The starting design was an antibody Fv that sat against a mostly helical face of its target, a RelE/ParE family toxin of a type II toxin-antitoxin system from Pseudomonadota. All structures and outcomes here came from computation, with nothing measured by experiment.

Target sequence: MPGRPVIPTRLAKQDVEDELTHYLVDEGSEQAALGFIAEIEQAYDRLAKHPNIGSPRYGYELSLPGLRSWPLDRYAHLIFYIEREDHVEVWRMLNGKRDIPAWLLNDDSAFH

Starting design: VH: EVQLQQSGAELVKPGASVKLSCTASGFLFYIALMHWVKQRPEQGLEWIGRIFAAIGFTKYDPKFQGKATITADTSSNSAYLQLSSLTSEDTAVYYCSRLRDKNGLDYWGQGTLVTVSA VL: DIQMTQSPSSLSASLGGKVTITCKASQDIGGYLAWYQHKPGKGPRLLIHYASSLAPGIPSRFSGSGSGRDYSFSISNLEPEDIATYYCLQSYSGNTFGGGTKLEIK

Here is the predicted structure of the unmutated complex.
């Protein structure tokens, strides 16, 4: 069964840009940047086909119905997304070492 | 299905500039690492440079510094190669391609022939 | 800059046979080496990535091996469709193609 399109929000794209800049500029590691991209694509492919596999934990904690999260494997990041009727909408790509719940509550505009 | 559709053939005069396009579909372009490769008639492949589409960071082979300019536009899912101060040595087929980690340049455009002739 | 020395520059072989092409890097490239097939009028086709891994859809009669500076690529059970020019590409530091190998079937 073909998966639904994965559509990132503006803030989700910005999250990825910030991390790529960190790897390429701050760390000087093209390999880390390439690995990050590869894991994002793999995760998006998986979520496109099986959008219900992500954890609903943060959706409950933040009172945001339908919000799910999916971790990257070699990176500390979480993909925050919601299943829509015709696509998977990626809201954020956040580093899991931060206090995500408080940060997420201050930016409701990223969720629509 | 991944596709990289390149712009059509160009016939240009020495001293002019040309801008080639490469439009992506079937993958998320904004996270792509896009490459450009030159193939001259009767000669091998030469790497020109690459760009991280999301942030516009480029790297060029030294032979193409000052000759080539690579840009990307994530709103149109397109990468571009601009060649300046054209000479007969710039007559070639130009390919765009996608690189991912250890997977190499896994998808290639169909190529764009640029002919520099007086 | 990393130089890639590809050998031989051309070769001729019989259908059903086996050929081997080599690439030598000027420094250790950590297995960041790919092999490509290029036919006139078409874009290059990825065959092998990371020295030895088959790209999707590529028959197992294509193989790659090597490490450090020395890499090999082989085609067994040669078919008419294998007439092409073959290239290695290092991607460890910058990107450098080998000089290419023209394969003919006699």
């Amino acid at each position: 069964m073909p998966g639904r399109p994965v559509i990132p929000t503006r803030l989700a794209k910005q999250d990825v840009e910030d991390e790529l800049t960190h790897y390429l500029v701050d760390e000087g590691s093209e390999q880390a940047a390439l690995g990050f991209i590869a894991e994002i694509e793999q995760a998006y492919d998986r979520l496109a086909k099986h959008p219900n596999i992500g954890s609903p934990r943060y959706g409950y904690e933040l009172s945001l119905p339908g919000l799910r999260s999916w971790p990257l494997d070699r990176y500390a990041h979480l993909i925050f997304y919601i299943e829509r009727e015709d696509h998977v909408e990626v809201w954020r790509m956040l580093n899991g070492k931060r206090d995500i719940p408080a940060w997420l509550l201050n930016d409701d505009s990223a969720f629509h | 299905e991944v596709q990289l559709q390149q712009s059509g053939a160009e016939l240009v005069k020495p001293g002019a500039s040309v801008k080639l396009s490469c439009t992506a579909s079937g993958f998320l372009f904004y996270i792509a690492l896009m490459h450009w490769v030159k193939q001259r008639p009767e000669q091998g492949l030469e790497w020109i440079g690459r760009i991280f589409a999301a942030i516009g960071f480029t790297k060029y082979d030294p032979k193409f510094q000052g000759k080539a300019t690579i840009t990307a536009d994530t709103s149109s899912n397109s990468a571009y190669l601009q060649l300046s101060s054209l000479t007969s040595e710039d007559t070639a087929v130009y390919y765009c391609s996608r690189l991912r980690d250890k997977n190499g340049l896994d998808y290639w455009g169909q190529g764009t022939l640029v002919t520099v002739s007086a | 800059d990393i130089q890639m020395t590809q050998s031989p520059s051309s070769l001729s072989a019989s259908l059903g046979g086996k050929v081997t092409i080599t690439c030598k890097a000027s420094q250790d490239i950590g297995g960041y080496l790919a092999w490509y097939q290029h036919k006139p009028g078409k874009g290059p086709r990825l065959l092998i990535h990371y020295a030895s891994s088959l790209a999707p859809g590529i028959p197992s009669r294509f193989s790659g091996s090597g490490s450090g500076r020395d890499y090999s690529f082989s085609i067994s059970n040669l078919e008419p469709e294998d007439i092409a020019t073959y290239y290695c590409l290092q991607s460890y530091s910058g990107n450098t193609f080998g000089g290419g190998t023209k394969l003919e079937i006699k």

Residues are numbered sequentially along each chain. Heavy-chain loops made the main contacts. In CDR-H1, Leu28, Tyr30, Ile31 and Leu33 covered a stretch of the target that included Val16, Leu34, Ile40 and Tyr44. In CDR-H2, Phe52, Ile55 and Phe57 lay over a hydrophobic patch around the target's Leu20, Leu24 and Ile37. Heavy-chain Arg50 and Arg98 formed salt bridges with target Glu30 and Glu41, respectively.

## Candidate 1: heavy-chain R100D

The calculation strongly disfavored R100D, in CDR-H3. Arg100 had only grazed the target's Glu41, yet with aspartate there the complex could not be modelled with confidence. Putting a negative charge beside that glutamate probably introduced repulsion, so even a marginal contact may restrict which side chains fit.

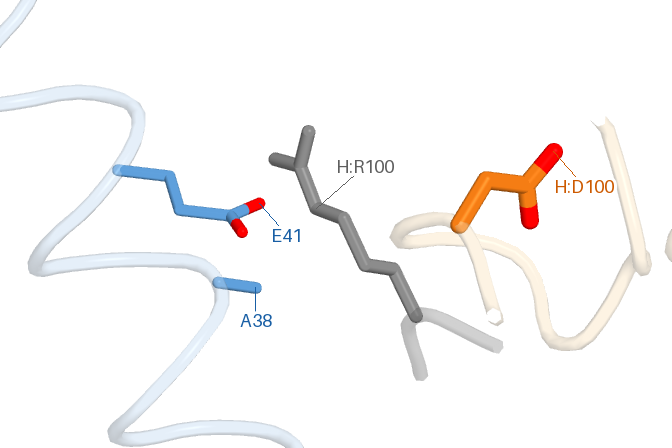
Heavy-chain R100D near target Ala38 and Glu41, with the old side chain gray, the new one orange and target residues blue. Here and below, any dashes link polar atoms that lie close in one sampled model; the text follows the consensus of the predictions, so the two can differ.

## Candidate 2: heavy-chain L33F and F52M

Together, L33F in CDR-H1 and F52M in CDR-H2 left the ranking about where it was. Phe33 kept leucine's contact with target Leu34 and also reached Leu24 and Ile37, both of which Phe52 had covered. Met52 touched just Leu20 and Leu24, while heavy-chain Ile31 and Ile55 lost some packing. Hydrophobic coverage seems to have been redistributed without net gain, and the starting design stayed.

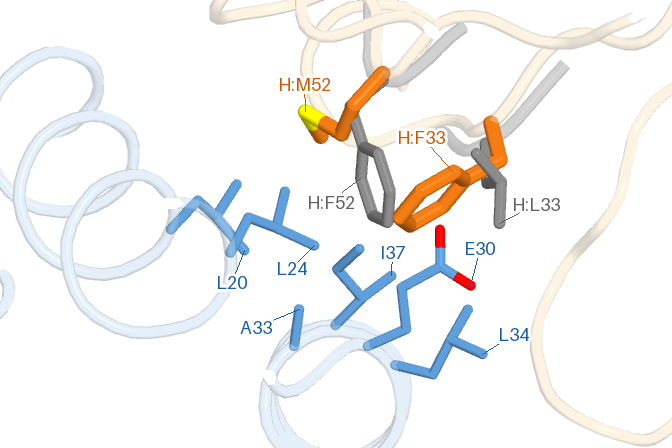
Heavy-chain L33F and F52M among target Leu20, Leu24, Leu34 and Ile37.

## Candidate 3: heavy-chain Y30R

With Y30R in CDR-H1, the design ranked far worse. Tyr30 had rested against the target's Pro8, Lys13 and Val16, whereas the arginine variant had no reliable placement. A flat ring suits proline and valine, and a flexible, positive side chain was probably a poor substitute, especially beside a lysine.

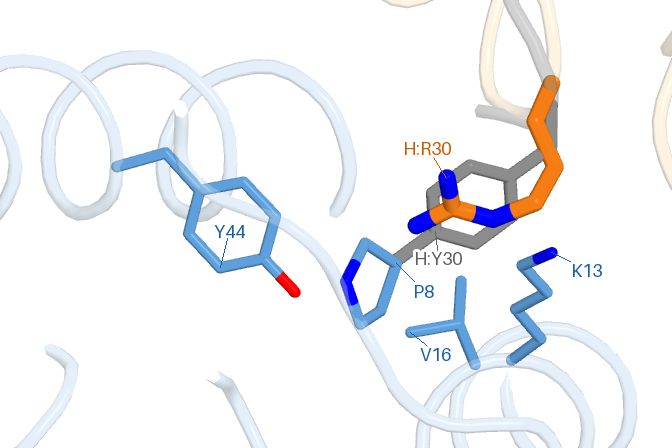
Heavy-chain Y30R with target Pro8, Lys13, Val16 and Tyr44.

## Candidate 4: heavy-chain F57H

F57H, in CDR-H2, outperformed the starting design in silico. Phenylalanine had leaned on target Val25, and histidine met Leu24 instead. A salt bridge also appeared between heavy-chain Lys59 and target Glu30. The smaller, more polar ring may have settled more easily at the edge of the hydrophobic patch. This became the best design so far.

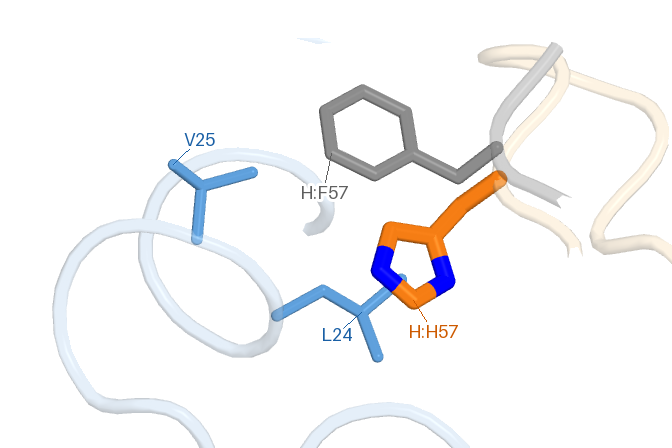
Heavy-chain F57H beside target Leu24 and Val25.

## Candidate 5: heavy-chain I31K

The modelled interaction got much weaker with I31K in CDR-H1. Ile31 had packed against target Glu41, which might seem to invite a lysine, but no trustworthy pose emerged. The nonpolar Val16, Ile37 and Ile40 of the target also surround this spot, and burying a charge among them was probably costly.

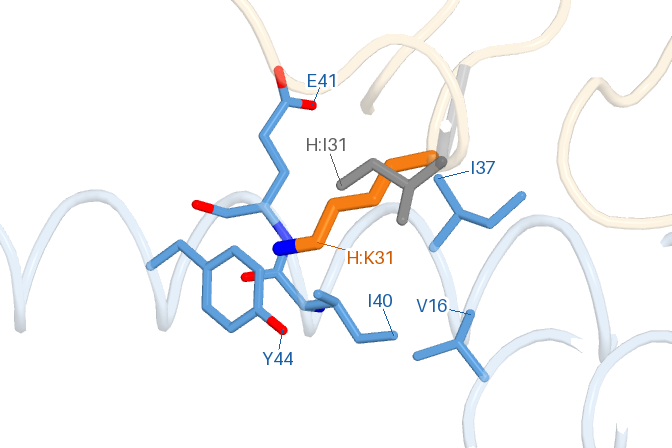
Heavy-chain I31K, laid onto the earlier design's pose, near target Val16, Ile37, Ile40 and Glu41.

## Candidate 6: heavy-chain I31D

I31D put the opposite charge at the same position and also underperformed badly in silico. Isoleucine's contact with target Glu41 again gave way to an uncertain pose. Aspartate could repel that glutamate, but since both charges fared poorly, the simpler inference is that this site needs nonpolar packing.

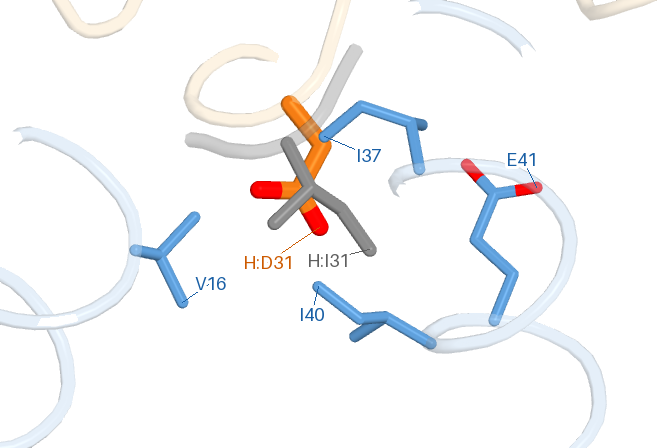
Heavy-chain I31D near target Val16, Ile37, Ile40 and Glu41.

## Candidate 7: heavy-chain R50K

The conservative CDR-H2 mutation R50K was predicted to destabilize the complex. Lysine kept the salt bridge to target Glu30, so the contacts alone did not explain the decline. Arginine's broad, planar end may have filled the space better than lysine's small amino group. Arg50 was retained.

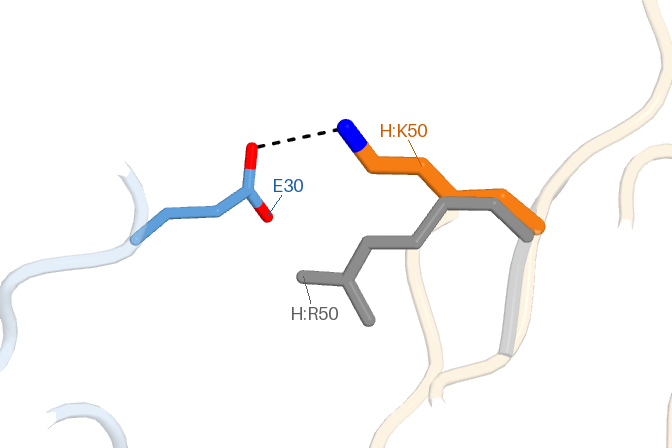
Heavy-chain R50K facing target Glu30.

## Candidate 8: light-chain N95A

N95A, in CDR-L3, was favored by the calculation. Neither asparagine nor alanine touched the target consistently, but contacts shifted elsewhere. Heavy-chain Arg100 packed against target Glu41, heavy-chain Asp101 formed a salt bridge with Arg74, and light-chain Tyr92 gained a backbone hydrogen bond to Gln31. The Lys59 bridge to Glu30 disappeared. The effect was presumably indirect, perhaps through how the loops sat, and Ala95 joined His57 in the best design so far.

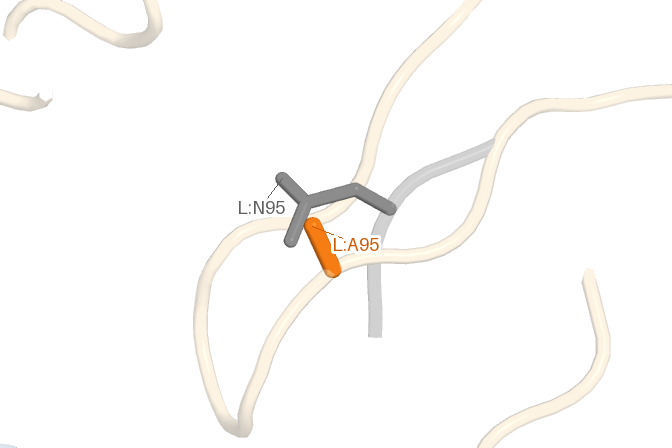
Light-chain N95A, with no target residue close enough to be drawn.

## Candidate 9: heavy-chain F52Y and D101E

Combining F52Y in CDR-H2 with D101E in CDR-H3 made the modelled interaction stronger. Tyr52 preserved the ring's packing against target Leu24, Glu30, Ala33 and Ile37 and added a hydrogen bond to Glu30. The longer Glu101 kept the Arg74 salt bridge and moved its packing from Ala38 to Leu34 and Gly35, while heavy-chain Leu33 and Leu99 drew away from Leu34. Either mutation could have contributed, and both were carried forward.

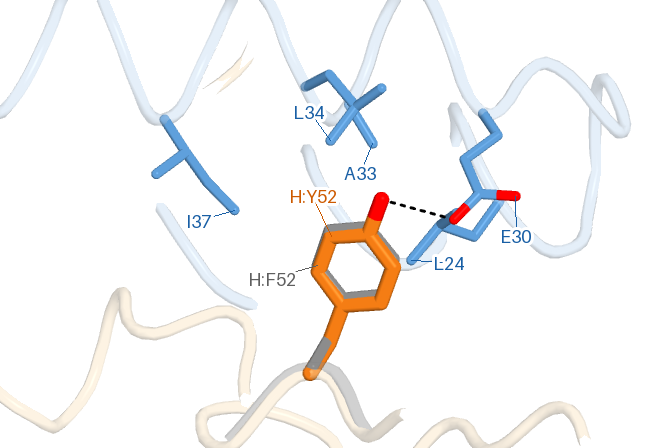
Heavy-chain F52Y with target Leu24, Glu30, Ala33, Leu34 and Ile37.

## Candidate 10: heavy-chain Y52R and R100Y

The pairing of Y52R and R100Y ranked far worse than the best design so far. It removed both the tyrosine over the hydrophobic patch and Arg100, which by now formed a salt bridge with target Glu41, and the resulting pose was unreliable. A charge on the patch, the missing bridge, or both could have been responsible.

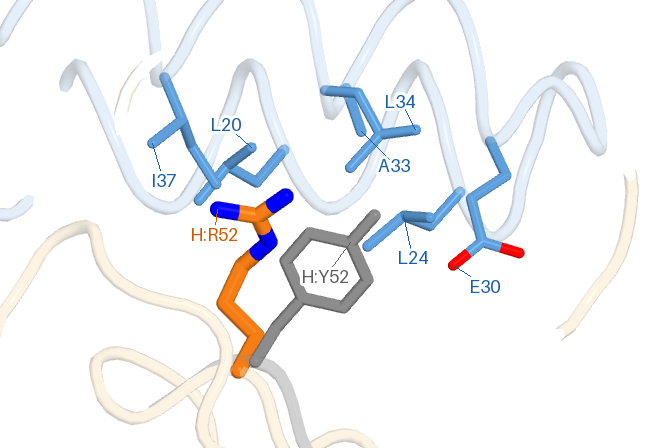
Heavy-chain Y52R, laid onto the earlier design's pose, near target Leu20, Leu24, Glu30 and Ile37.

## Candidate 11: heavy-chain I55V

I55V, in CDR-H2, made little difference in silico. Isoleucine had touched target Glu17 and Leu20, while valine, one carbon smaller, reached only Glu17. The Leu20 contact apparently mattered little, but there was no gain either, and Ile55 stayed.

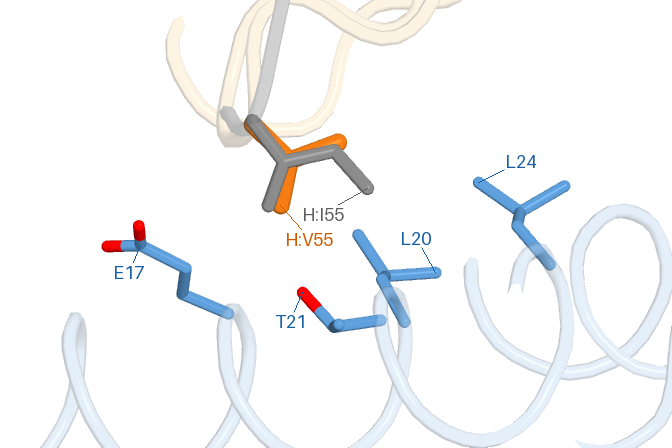
Heavy-chain I55V beside target Glu17, Leu20, Thr21 and Leu24.

## Candidate 12: heavy-chain Y52N

The calculation neither favored nor disfavored Y52N, which was not kept. Asparagine retained only the Leu24 contact, giving up tyrosine's other packing and its hydrogen bond to Glu30. CDR-H1 adjusted: Leu28 met target Glu41, Ile31 moved from Glu41 to Ile37, and Leu33 regained Leu34, although Tyr30 left Val16. These neighbors may have compensated, suggesting that neither the ring nor its hydrogen bond was essential.

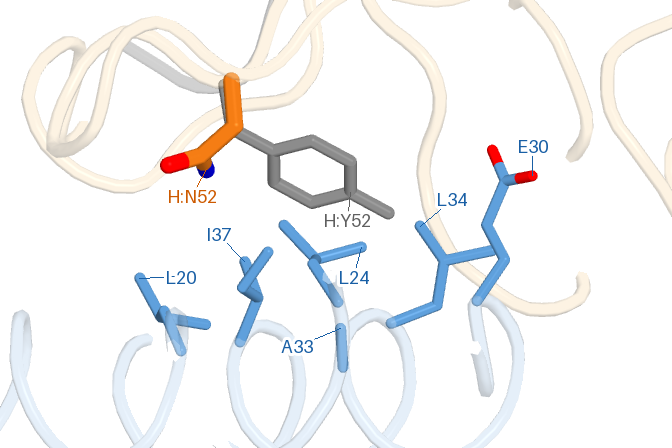
Heavy-chain Y52N among target Leu24, Glu30, Ala33 and Ile37.

## Candidate 13: heavy-chain L28F

With L28F in CDR-H1, the modelled interaction was about as strong as before. Phenylalanine maintained leucine's packing against target Tyr44 and extended to Val6. The site seemed to have room for a larger hydrophobic group without rewarding it, so Leu28 remained.

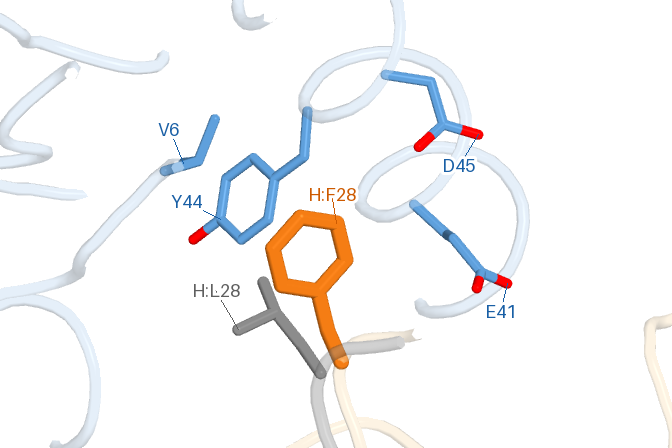
Heavy-chain L28F near target Val6 and Tyr44.

## Candidate 14: heavy-chain R50Y

R50Y ranked level with the best design so far and was not adopted. A hydrogen bond replaced arginine's salt bridge to target Glu30. That glutamate lost its bond to heavy-chain Tyr52 but gained a salt bridge from heavy-chain Lys59 and a hydrogen bond from light-chain Ser93. Given the earlier lysine result, charge at position 50 appeared neither sufficient nor necessary, and a large, planar hydrogen-bond donor may matter more.

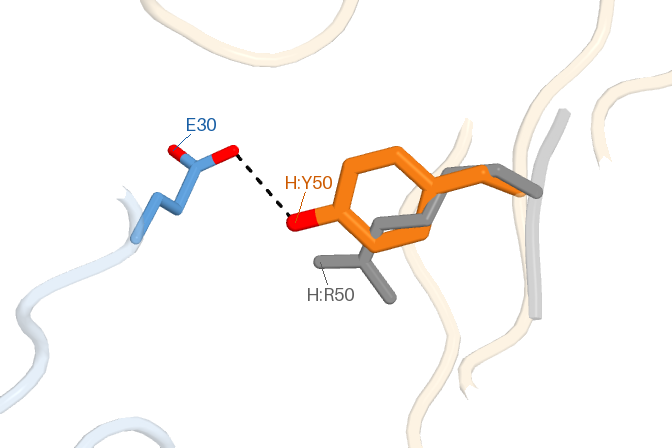
Heavy-chain R50Y facing target Glu30.

## Candidate 15: light-chain G94N

G94N, in CDR-L3, was predicted to leave the complex about equally stable. Both glycine and asparagine merely brushed target Glu30. Heavy-chain Lys102 no longer sat close to the like-charged target Arg74, but this brought no evident benefit, and Gly94 stayed.

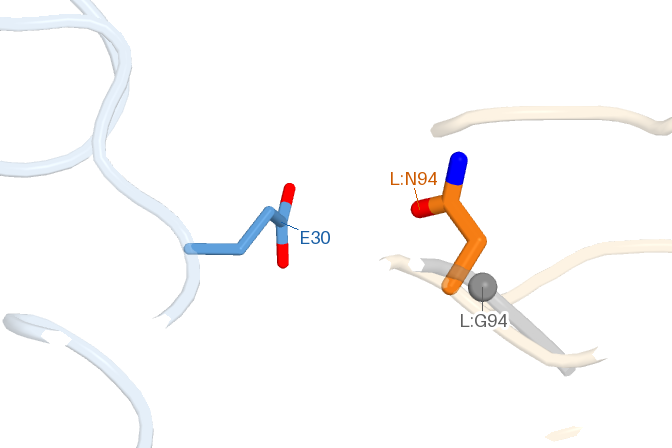
Light-chain G94N near target Glu30.

## Candidate 16: heavy-chain F27L and light-chain Y92R

Making F27L in CDR-H1 along with Y92R in CDR-L3 produced no clear change in rank. Leu27 lost phenylalanine's faint contact with target Glu41. Arg92, like tyrosine, packed against and hydrogen-bonded to Gln31, though the earlier bond had involved the backbone. Heavy-chain Ile31 and Leu33 picked up target Ile37 and Leu34, respectively. Both sites looked tolerant, at least in combination, and neither mutation was retained.

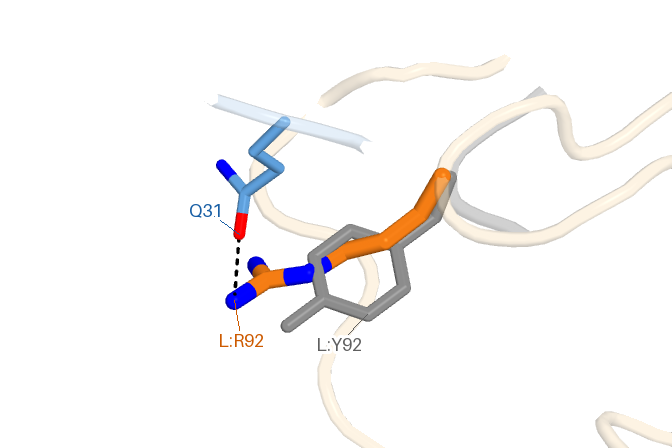
Light-chain Y92R beside target Gln31.

## Candidate 17: heavy-chain L33T and I55V

L33T combined with I55V performed much like the best design so far in silico. Thr33 packed against target Leu34, which leucine had only skimmed, and Val55 again kept Glu17 but lost Leu20. Heavy-chain Tyr52 and Leu99 also reached Leu34, and Ile31 reached Ile37. Since I55V alone had been neutral, L33T probably had little effect too. The pair was set aside.

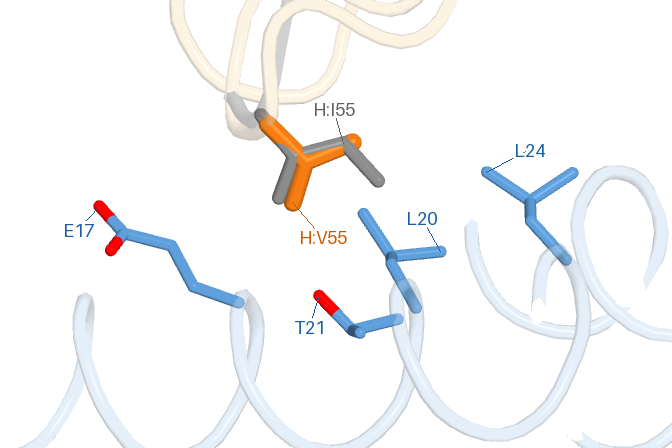
Heavy-chain I55V with target Glu17, Leu20, Thr21 and Leu24.

## The final design and the target's preferences

Candidate 9 was the best design overall, carrying heavy-chain F52Y, F57H and D101E plus light-chain N95A. It ranked far better than the start, and its interface was predicted with confidence.

Final design: VH: EVQLQQSGAELVKPGASVKLSCTASGFLFYIALMHWVKQRPEQGLEWIGRIYAAIGHTKYDPKFQGKATITADTSSNSAYLQLSSLTSEDTAVYYCSRLREKNGLDYWGQGTLVTVSA VL: DIQMTQSPSSLSASLGGKVTITCKASQDIGGYLAWYQHKPGKGPRLLIHYASSLAPGIPSRFSGSGSGRDYSFSISNLEPEDIATYYCLQSYSGATFGGGTKLEIK

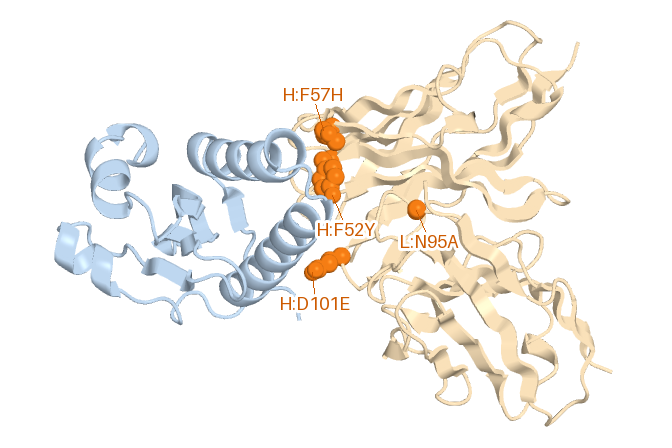
The whole final complex, with the target pale blue, the binder pale orange and side chains that differ from the start as orange spheres.

The predictions favor a nonpolar core bordered by matched charges. On the heavy chain, that means tyrosine at 30 against target Pro8, Lys13 and Val16, with a hydrogen bond to Tyr44, and isoleucine at 31 against Ile40 and Glu41. The patch around Leu24 and Ile37 accepted several uncharged residues at 52, and histidine was preferred to phenylalanine at 57.

Around that core, the models favor heavy-chain Arg98 and Arg100 facing target Glu41, an acidic residue at 101 facing Arg74, and arginine or tyrosine at 50 facing Glu30. On the light chain, Tyr92 engages Gln31, and alanine is preferred to asparagine at 95 despite making no steady contact. Extra hydrophobic bulk at heavy-chain 28 offers no predicted gain.

The heavy-chain changes the predictions argue against are arginine at 30, either charge at 31, lysine at 50, aspartate at 100, and Y52R combined with R100Y.